# Fitting a nanobody to an archaeal enzyme

The starting design is a nanobody modelled against one edge of an archaeal S-adenosyl-L-methionine hydroxide adenosyltransferase, where it lies across several strands and their connecting loops.

Target sequence: MITLTTDFGLQDPYVSEMKAVIFKICSNAKIVDITHNVSKFDIRMGAFILAAASTYFPENTIHVAVIDPGVGTKRRALLIETSKNYFIGPDNGLLVLAAEKQGINQIYELKNSNLMEIQVSNTFHGRDIFAPAAAHLQNGVNPNLFGSKIKELRKPDFTQVFKSSKSLIGEVLYIDSFGNIITNICIDDFIQNPFGRNLTIKTANSKYTLKFCKSYSEAKKGDLLILFGSHSFLEISANQNNAADLTMIKIGDKIAILNP

Starting nanobody: QVQLQESGGGLVQPGGSLRLSCAASGDISDFLLLGWYRQSPGKQRELVATIYDGEGTYHVYSVKGRFTISRENAKNAWYLQMNSLKPEDTGVYYCHALDDDIRDSWGQGTQVTVSS

The two are predicted to dock like this:
């Protein structure tokens, strides 16, 4: 199974060109669109969506993600093998949250031109590099044939959580249509089980003491709370209200959790 | 909000060393993050190293073992010792701080060029 996550939309032919290349190489491919409506060039949004959605796909799914403002530059093209799935896309942070959640086993730079399109444009690696790689991988080509092993990924700030005895420092990835504030902080960043505790959350403008709940209903109607959402990221939410409106927290804001 | 001033950049041969300094206009003892970022030609600004919560350090893999971040609270300063420099380390280096009120401060940047 191959999934696609892009900022291309569906009006232009780019998604259909990627699918055509995949079917040309792997005629029986199963292609699932996660989304093509990532905001243009919004790597953070794409990274969150990929990390949230990819956890539900079966083992050995090949996730192709293309939000690629650096296309045609020296940025690397990646194949990431995890304990569960594969991730294919640019080395710009897009794959990091999803791949780290699944446990990175190996990273390859896509360098083998025999596994690319014959003509590789400088403007559309999604069609010419990433789509062909996914199709060949689906056909059973060994990951080590795609190119050389590399030891590190480019990690923008939104992929980083700094944890110490006194705090967890992360940032806001996404605000959903309900006003839930989704951070890059995961359960594995906590040393102790946070459920049922009151935790102090600091932002640039405000400080909150909020209960770490298992469900929205554990807070009184209208009250703020924190929980892990279905995406497995820590979120600041309100029971039957809009947490983003109540707090004025914005995407990209730094969040510190004190005494985790 | 403090103001930050970088120093110590310059031109160096491959394999050489530089020490970057960041001077803050105020007390940094309680800052949550004190860090160094770089922007290489054709790339986005990226984290190089950070001191978090006054005690822990993080270095990106590409500089681990070569670069060392340190701080000197008495001088309101922190440093990046850069050894075994490579052409890939070329870029503009920025110091960064996150204070206890979750406010970011950035320096103006200092050029590091590693070439023969």
């Amino acid at each position: 199974m191959i999934t696609l996550t892009t900022d291309f939309g569906l009006q232009d032919p780019y998604v259909s060109e990627m699918k055509a290349v995949i079917f040309k190489i792997c005629s029986n491919a199963k292609i699932v669109d996660i989304t093509h409506n990532v905001s243009k060039f919004d790597i953070r949004m794409g990274a969150f969506i990929l990390a949230a959605a990819s956890t539900y796909f079966p083992e050995n799914t090949i996730h192709v993600a293309v939000i690629d403002p650096g296309v045609g530059t020296k940025r690397r093209a990646l194949l990431i093998e995890t304990s569960k799935n594969y991730f294919i896309g640019p080395d710009n942070g897009l794959l990091v949250l999803a791949a780290e959640k699944q446990g990175i086993n190996q990273i390859y730079e896509l360098k083998n031109s025999n596994l690319m399109e014959i003509q590789v444009s400088n403007t559309f690696h999604g069609r010419d590099i990433f789509a062909p790689a996914a199709a060949h991988l689906q056909n059973g080509v060994n990951p080590n044939l795609f190119g050389s092993k590399i030891k590190e990924l480019r990690k923008p700030d939104f992929t980083q959580v700094f944890k110490s005895s006194k705090s967890l420092i992360g940032e806001v990835l996404y605000i959903d249509s309900f006003g839930n504030i989704i951070t890059n902080i995961c359960i594995d960043d906590f040393i102790q089980n946070p459920f049922g505790r009151n935790l102090t959350i600091k932002t640039a403008n405000s400080k909150y003491t909020l209960k770490f709940c298992k469900s929205y209903s554990e807070a009184k109607k209208g009250d703020l709370l924190i929980l892990f959402g279905s995406h497995s990221f820590l979120e600041i939410s309100a029971n039957q209200n809009n947490a983003a409106d109540l707090t004025m927290i914005k995407i990209g804001d730094k969040i510190a959790i004190l005494n985790p | 909000q403090v103001q930050l001033q970088e120093s110590g950049g310059g031109l160096v041969q491959p394999g050489g060393s530089l020490r970057l300094s960041c001077a803050a206009s105020g007390d940094i003892s309680d800052f949550l993050l004190l860090g160094w970022y770089r922007q290489s030609p054709g790339k986005q600004r990226e984290l190089v190293a950070t001191i978090y919560d006054g005690e822990g350090t993080y270095h990106v893999y590409s500089v681990k073992g070569r670069f060392t971040i340190s701080r000197e609270n008495a001088k309101n300063a922190w440093y990046l010792q850069m050894n075994s420099l490579k052409p890939e380390d070329t870029g503009v280096y920025y110091c960064h701080a996150l204070d206890d009120d979750i406010r970011d401060s950035w320096g103006q940047g200092t050029q590091v060029t590693v070439s023969s």

Residues are numbered sequentially along each chain, not by an antibody scheme. All structures and binding effects here are computed rather than measured, so they may be mistaken.

The nanobody gathers L33 from CDR1, L47 from the framework, and T50, Y52 and Y58 from CDR2 around the target's F162. Its L32 and L33 rest on the target's I169, while D53 hydrogen-bonds to the target's S164. CDR3 covers a neighboring patch, the target's K202, T203, A204 and K254. From the framework, Y37 hydrogen-bonds to the target's D157, and Y61 lies against its K151 and E152.

Each mutant is made from the current lead, the best design up to that point, and compared with it.

## 1. What does L33V + I102V do?

This mutant is predicted to bind more weakly. In CDR1, V33 keeps the target's I169 but no longer reaches F162. In CDR3, V102 loses the target's A204 while staying against K202, T203 and K254. Each replacement removes a carbon from a hydrophobic side chain, and this mutant alone cannot say which matters.

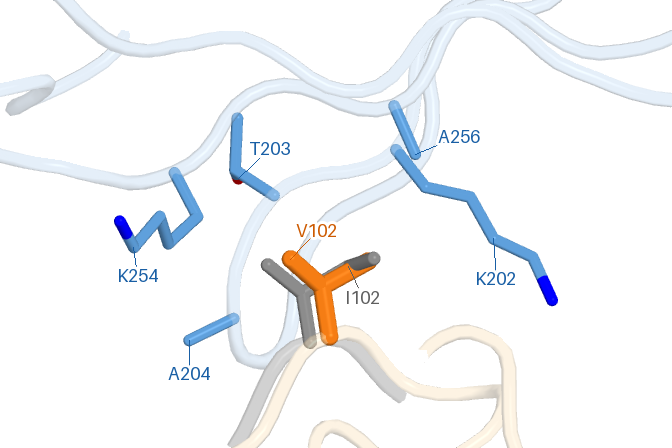
I102V beside the target's K202, T203, A204 and K254, with the old side chain in gray, the new one in orange and target residues in blue. These views use one predicted model apiece and draw its polar contacts as dashes; the description keeps to bonds found in a majority of the models.

## 2. How does L98I fare?

Computed binding goes down. Leucine and isoleucine at this CDR3 position both lie against the target's K254, so the contacts offer no explanation. Isoleucine branches closer to the backbone, and that shape may fit less comfortably beside the lysine's hydrocarbon stem.

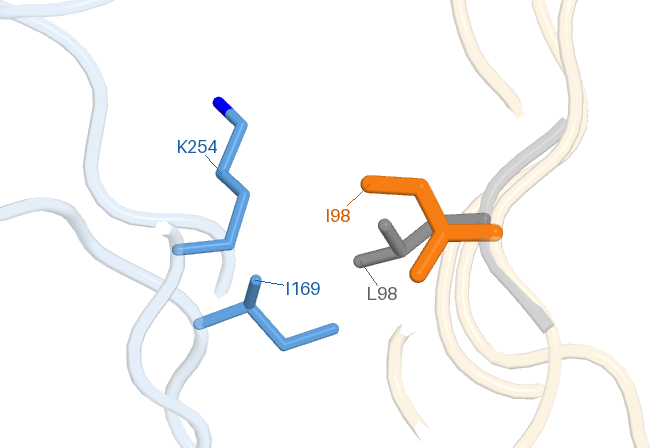
L98I with the target's I169 and K254.

## 3. What comes of L32S + D100G?

Predicted binding hardly moves, and the current lead stays. The small, polar S32 only grazes the target's I169, where leucine packed. G100 keeps the hydrogen bond to the target's K202, which runs through the backbone and needs no side chain. A salt bridge also appears between the nanobody's E46 and the target's R154, possibly offsetting the thinner packing.

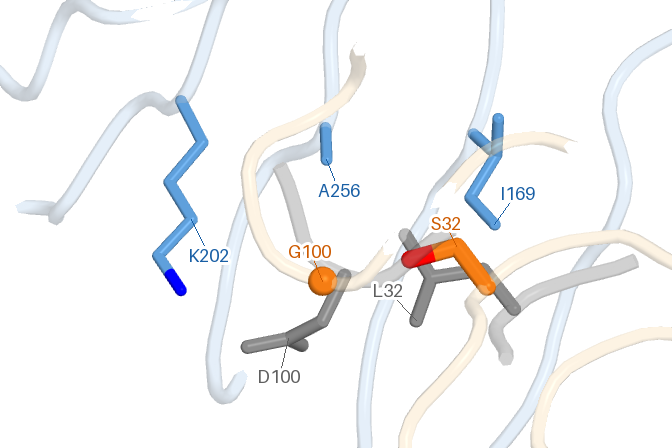
L32S + D100G near the target's I169, K202 and A256.

## 4. Where does D101I + I102R lead?

The pair is expected to reduce affinity, and the nanobody shifts on the target. Position 101 remains peripheral. R102 gives up isoleucine's packing on the target's K202, T203, A204 and K254, and takes over the backbone hydrogen bond to K202 from D100. CDR1 finds new contacts, L32 with the target's K202 and L258, and L33 with K254. A long, positive arginine plausibly sits badly between lysines, though it is not tested alone.

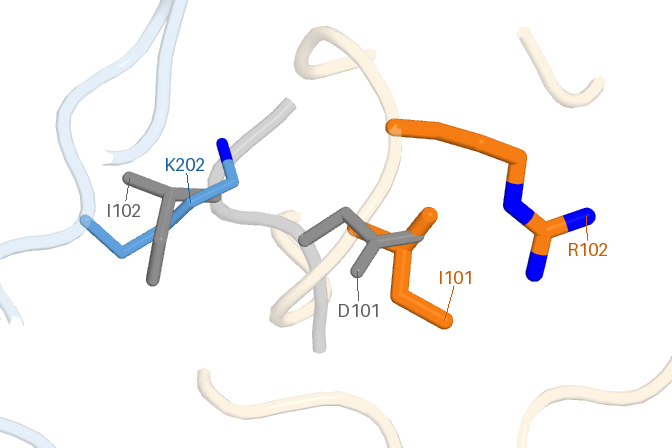
D101I + I102R beside the target's K202, with the old binder laid onto the new pose.

## 5. What happens with Y52F?

Computed binding is essentially unchanged. Phenylalanine keeps this CDR2 position against the target's F162 and K163 and also touches S164. The tyrosine hydroxyl therefore seems dispensable, as expected of a residue whose job is packing.

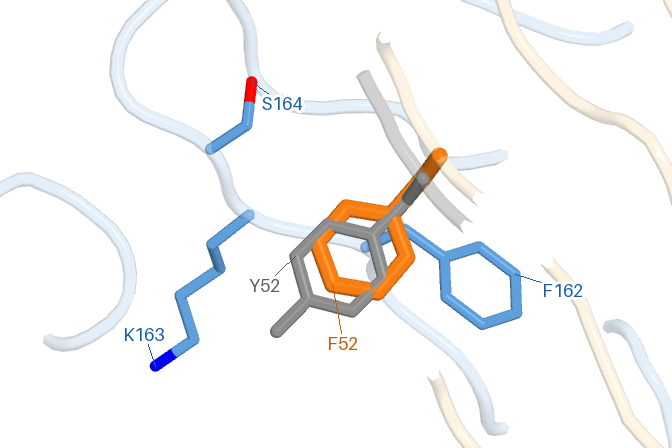
Y52F with the target's F162, K163 and S164.

## 6. Does D101Q make a difference?

It leaves predicted affinity about where it was. Like aspartate, glutamine only brushes the target's K202, T203 and A204. Despite the nearby lysine, the negative charge at this CDR3 position appears to contribute little.

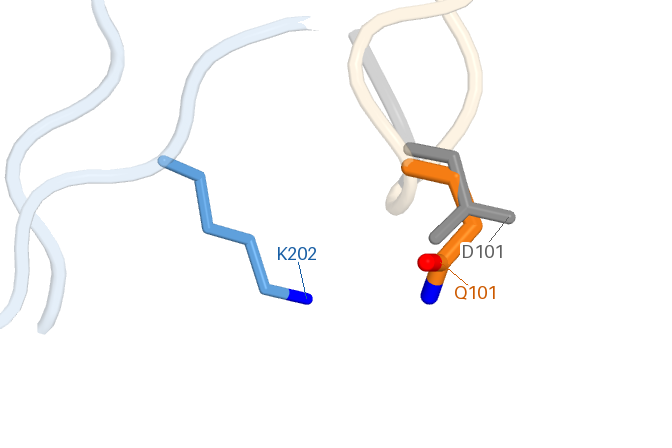
D101Q near the target's K202.

## 7. What is the effect of Y52E + D53T?

The result is a large predicted loss. E52 hydrogen-bonds to the target's S164 but abandons F162 and K163, and T53 makes no lasting contact where aspartate held S164 and K166. The nanobody's Y58 also comes off F162.

New contacts, L98 with the target's I169 and a salt bridge from D104 to its K254, do not compensate. A charged glutamate is probably a poor neighbor for the F162 ring, but either replacement could contribute.

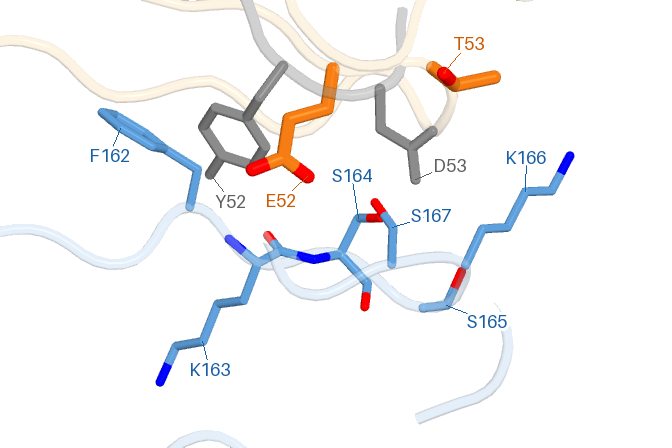
Y52E + D53T along the target's stretch from F162 to S167.

## 8. How does Y58F + D100S compare?

Computed binding holds roughly level. In CDR2, F58 stays on the target's F162 and also meets Q160. S100 retains the backbone hydrogen bond to the target's K202, just as glycine did, again suggesting that the main chain does the work there.

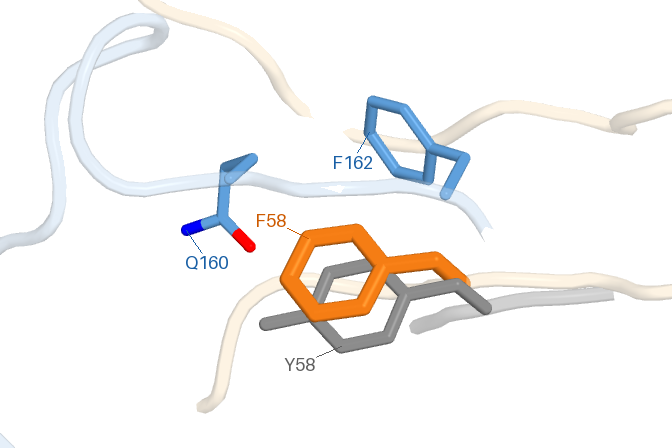
Y58F beside the target's Q160 and F162.

## 9. What about E55V + Y58F?

This combination is predicted to impair binding. F58 again lies against the target's Q160 and F162, while the nanobody's Y52 loses K163. Neither glutamate nor valine at CDR2 position 55 touches the target consistently, so the contacts explain little. Since Y58F was tolerated in the previous pair, suspicion falls on E55V, perhaps through a change in loop shape or charge.

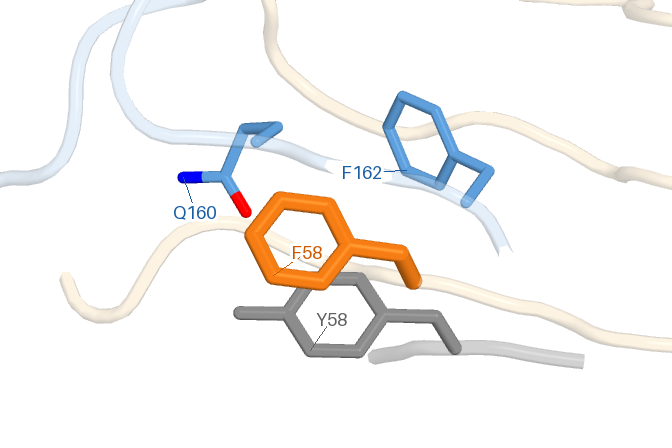
Y58F with the target's Q160 and F162.

## 10. What follows from L33I + D104E?

No real change in affinity is predicted. Unlike the shorter valine, I33 still spans the target's F162 and I169. At the end of CDR3, E104 reaches the target's K254, which aspartate did not, while the nanobody's Y52 slips off K163. The current lead is still the starting design.

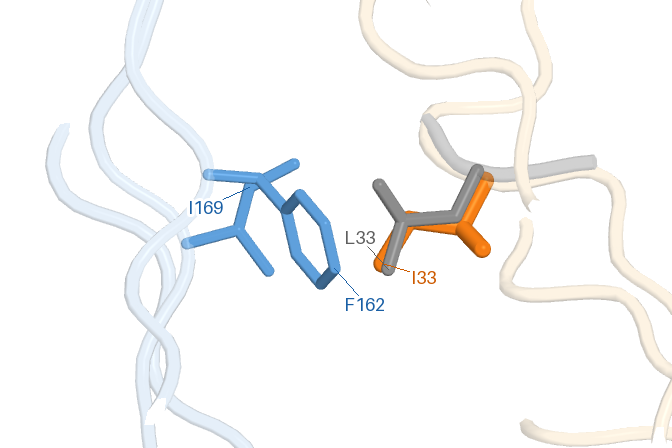
L33I with the target's F162 and I169.

## 11. What does I102V do alone?

It is expected to enhance affinity, and this mutant becomes the current lead. Valine keeps the target's K202, T203 and K254 and lets go of A204. The contacts show no obvious benefit, although a more compact side chain may settle better between the lysine stems. The result also points to L33V, with its lost F162 contact, as the likely problem in the first mutant.

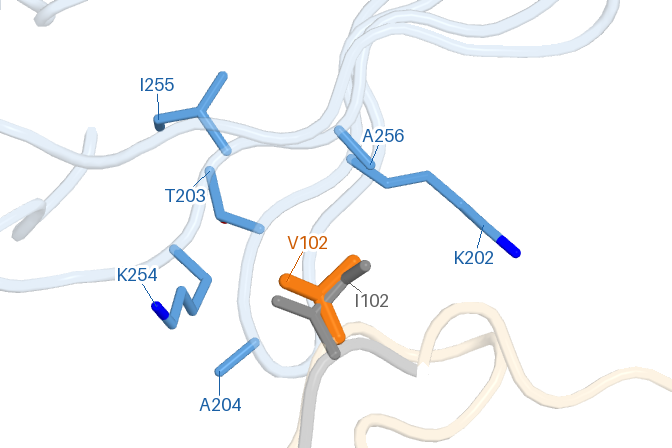
I102V among the target's K202, T203, A204 and K254.

## 12. How does D30N + Y52V turn out?

Computed binding goes up, and both replacements join I102V in the current lead. CDR1 position 30 has no stable contact before or after. V52 keeps the target's F162 and K163 but drops S164, which tyrosine touched in the previous lead.

The nanobody's Y58 leaves F162, while its E55 now hydrogen-bonds to the target's S165 and rests against K166. A smaller hydrophobic residue at 52 may let CDR2 settle differently, though a contribution from D30N cannot be excluded.

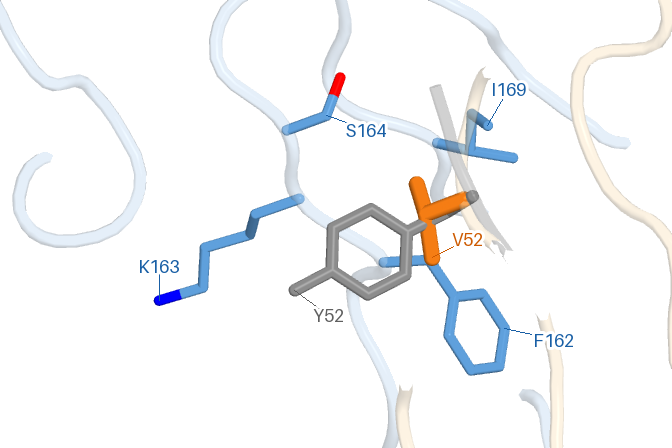
Y52V with the target's F162, K163, S164 and I169.

## 13. What does V52Y + E55D bring?

It brings a predicted loss, so the current lead keeps V52 and E55. The restored tyrosine touches only the target's F162. D55, a carbon shorter than glutamate, loses the hydrogen bonds to the target's S165 and the salt bridge to K166. The nanobody's D53 also loses its salt bridge to K166, and Y58 its hydrogen bond to the target's Q160.

Gains elsewhere, including Y58 returning to F162 and a salt bridge from D101 to the target's K202, fall short. Either the bulkier 52 or the shorter 55 could be disturbing this polar network.

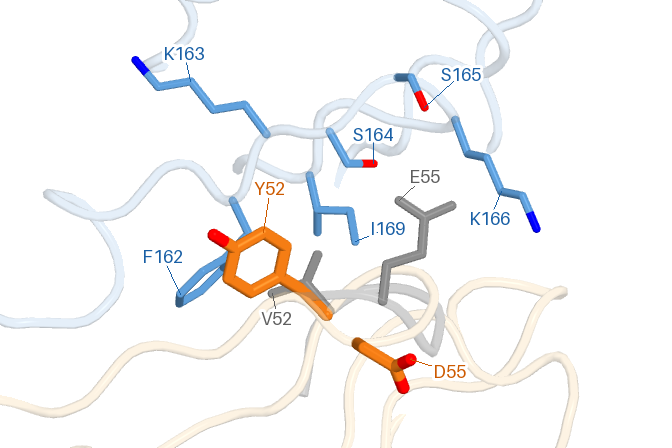
V52Y + E55D beside the target's stretch from F162 to K166.

## 14. How does D53Y + D104E play out?

This mutant is predicted to bind more tightly, and both replacements are kept. D53 had a salt bridge to the target's K166 and a hydrogen bond to S167. Y53 still lies against K166 and makes backbone hydrogen bonds with S164 and S167. The nanobody's V52 gains S164 and Y58 regains F162, although E55 loses its hydrogen bonds to S165 and its packing on K166.

E104, like the aspartate before it, only skims the target's K254. That makes D53Y the likelier contributor, perhaps because an aromatic ring suits a lysine's stem, but it is never tested alone.

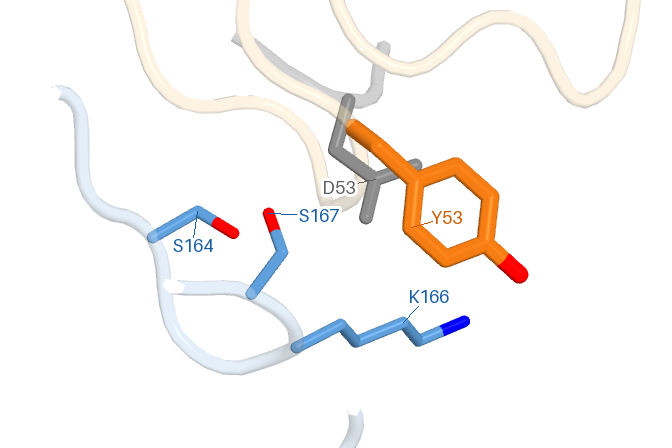
D53Y with the target's S164, K166 and S167.

## What the target wants

The best design carries D30N + Y52V + D53Y + I102V + D104E. It is predicted to bind far more tightly than the starting nanobody, with a confidently modelled interface.

Final nanobody: QVQLQESGGGLVQPGGSLRLSCAASGDISNFLLLGWYRQSPGKQRELVATIVYGEGTYHVYSVKGRFTISRENAKNAWYLQMNSLKPEDTGVYYCHALDDDVRESWGQGTQVTVSS

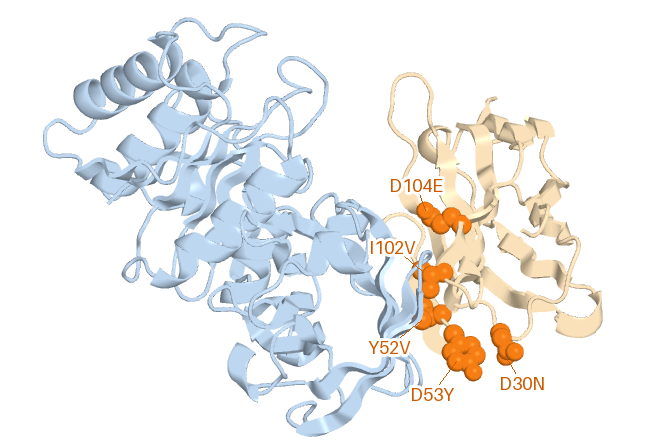
The final complex, with the target in pale blue, the nanobody in pale orange and the side chains that differ from the start as orange spheres.

The predictions favor a hydrophobic cradle for the target's F162, built from the nanobody's L33, L47, T50, V52 and Y58. Position 33 seems to need enough length to span F162 and I169, whereas 52 can be small if it stays hydrophobic. Next door, the favored design pairs tyrosine at 53 with the target's S164, K166 and S167, and retains glutamate at 55. Framework Y37 and Y61 remain against the target's D157 and K151–E152, but were never varied.

On the lysine-rich patch, the predictions favor leucine at 98, a compact valine at 102 and a backbone hydrogen bond from 100 to the target's K202. The side chains at 100 and 101 appear flexible in what they accept. Isoleucine at 98 is best avoided, and so, on the weaker evidence of paired replacements, are valine at 33, glutamate at 52 with threonine at 53, valine or aspartate at 55, and arginine at 102.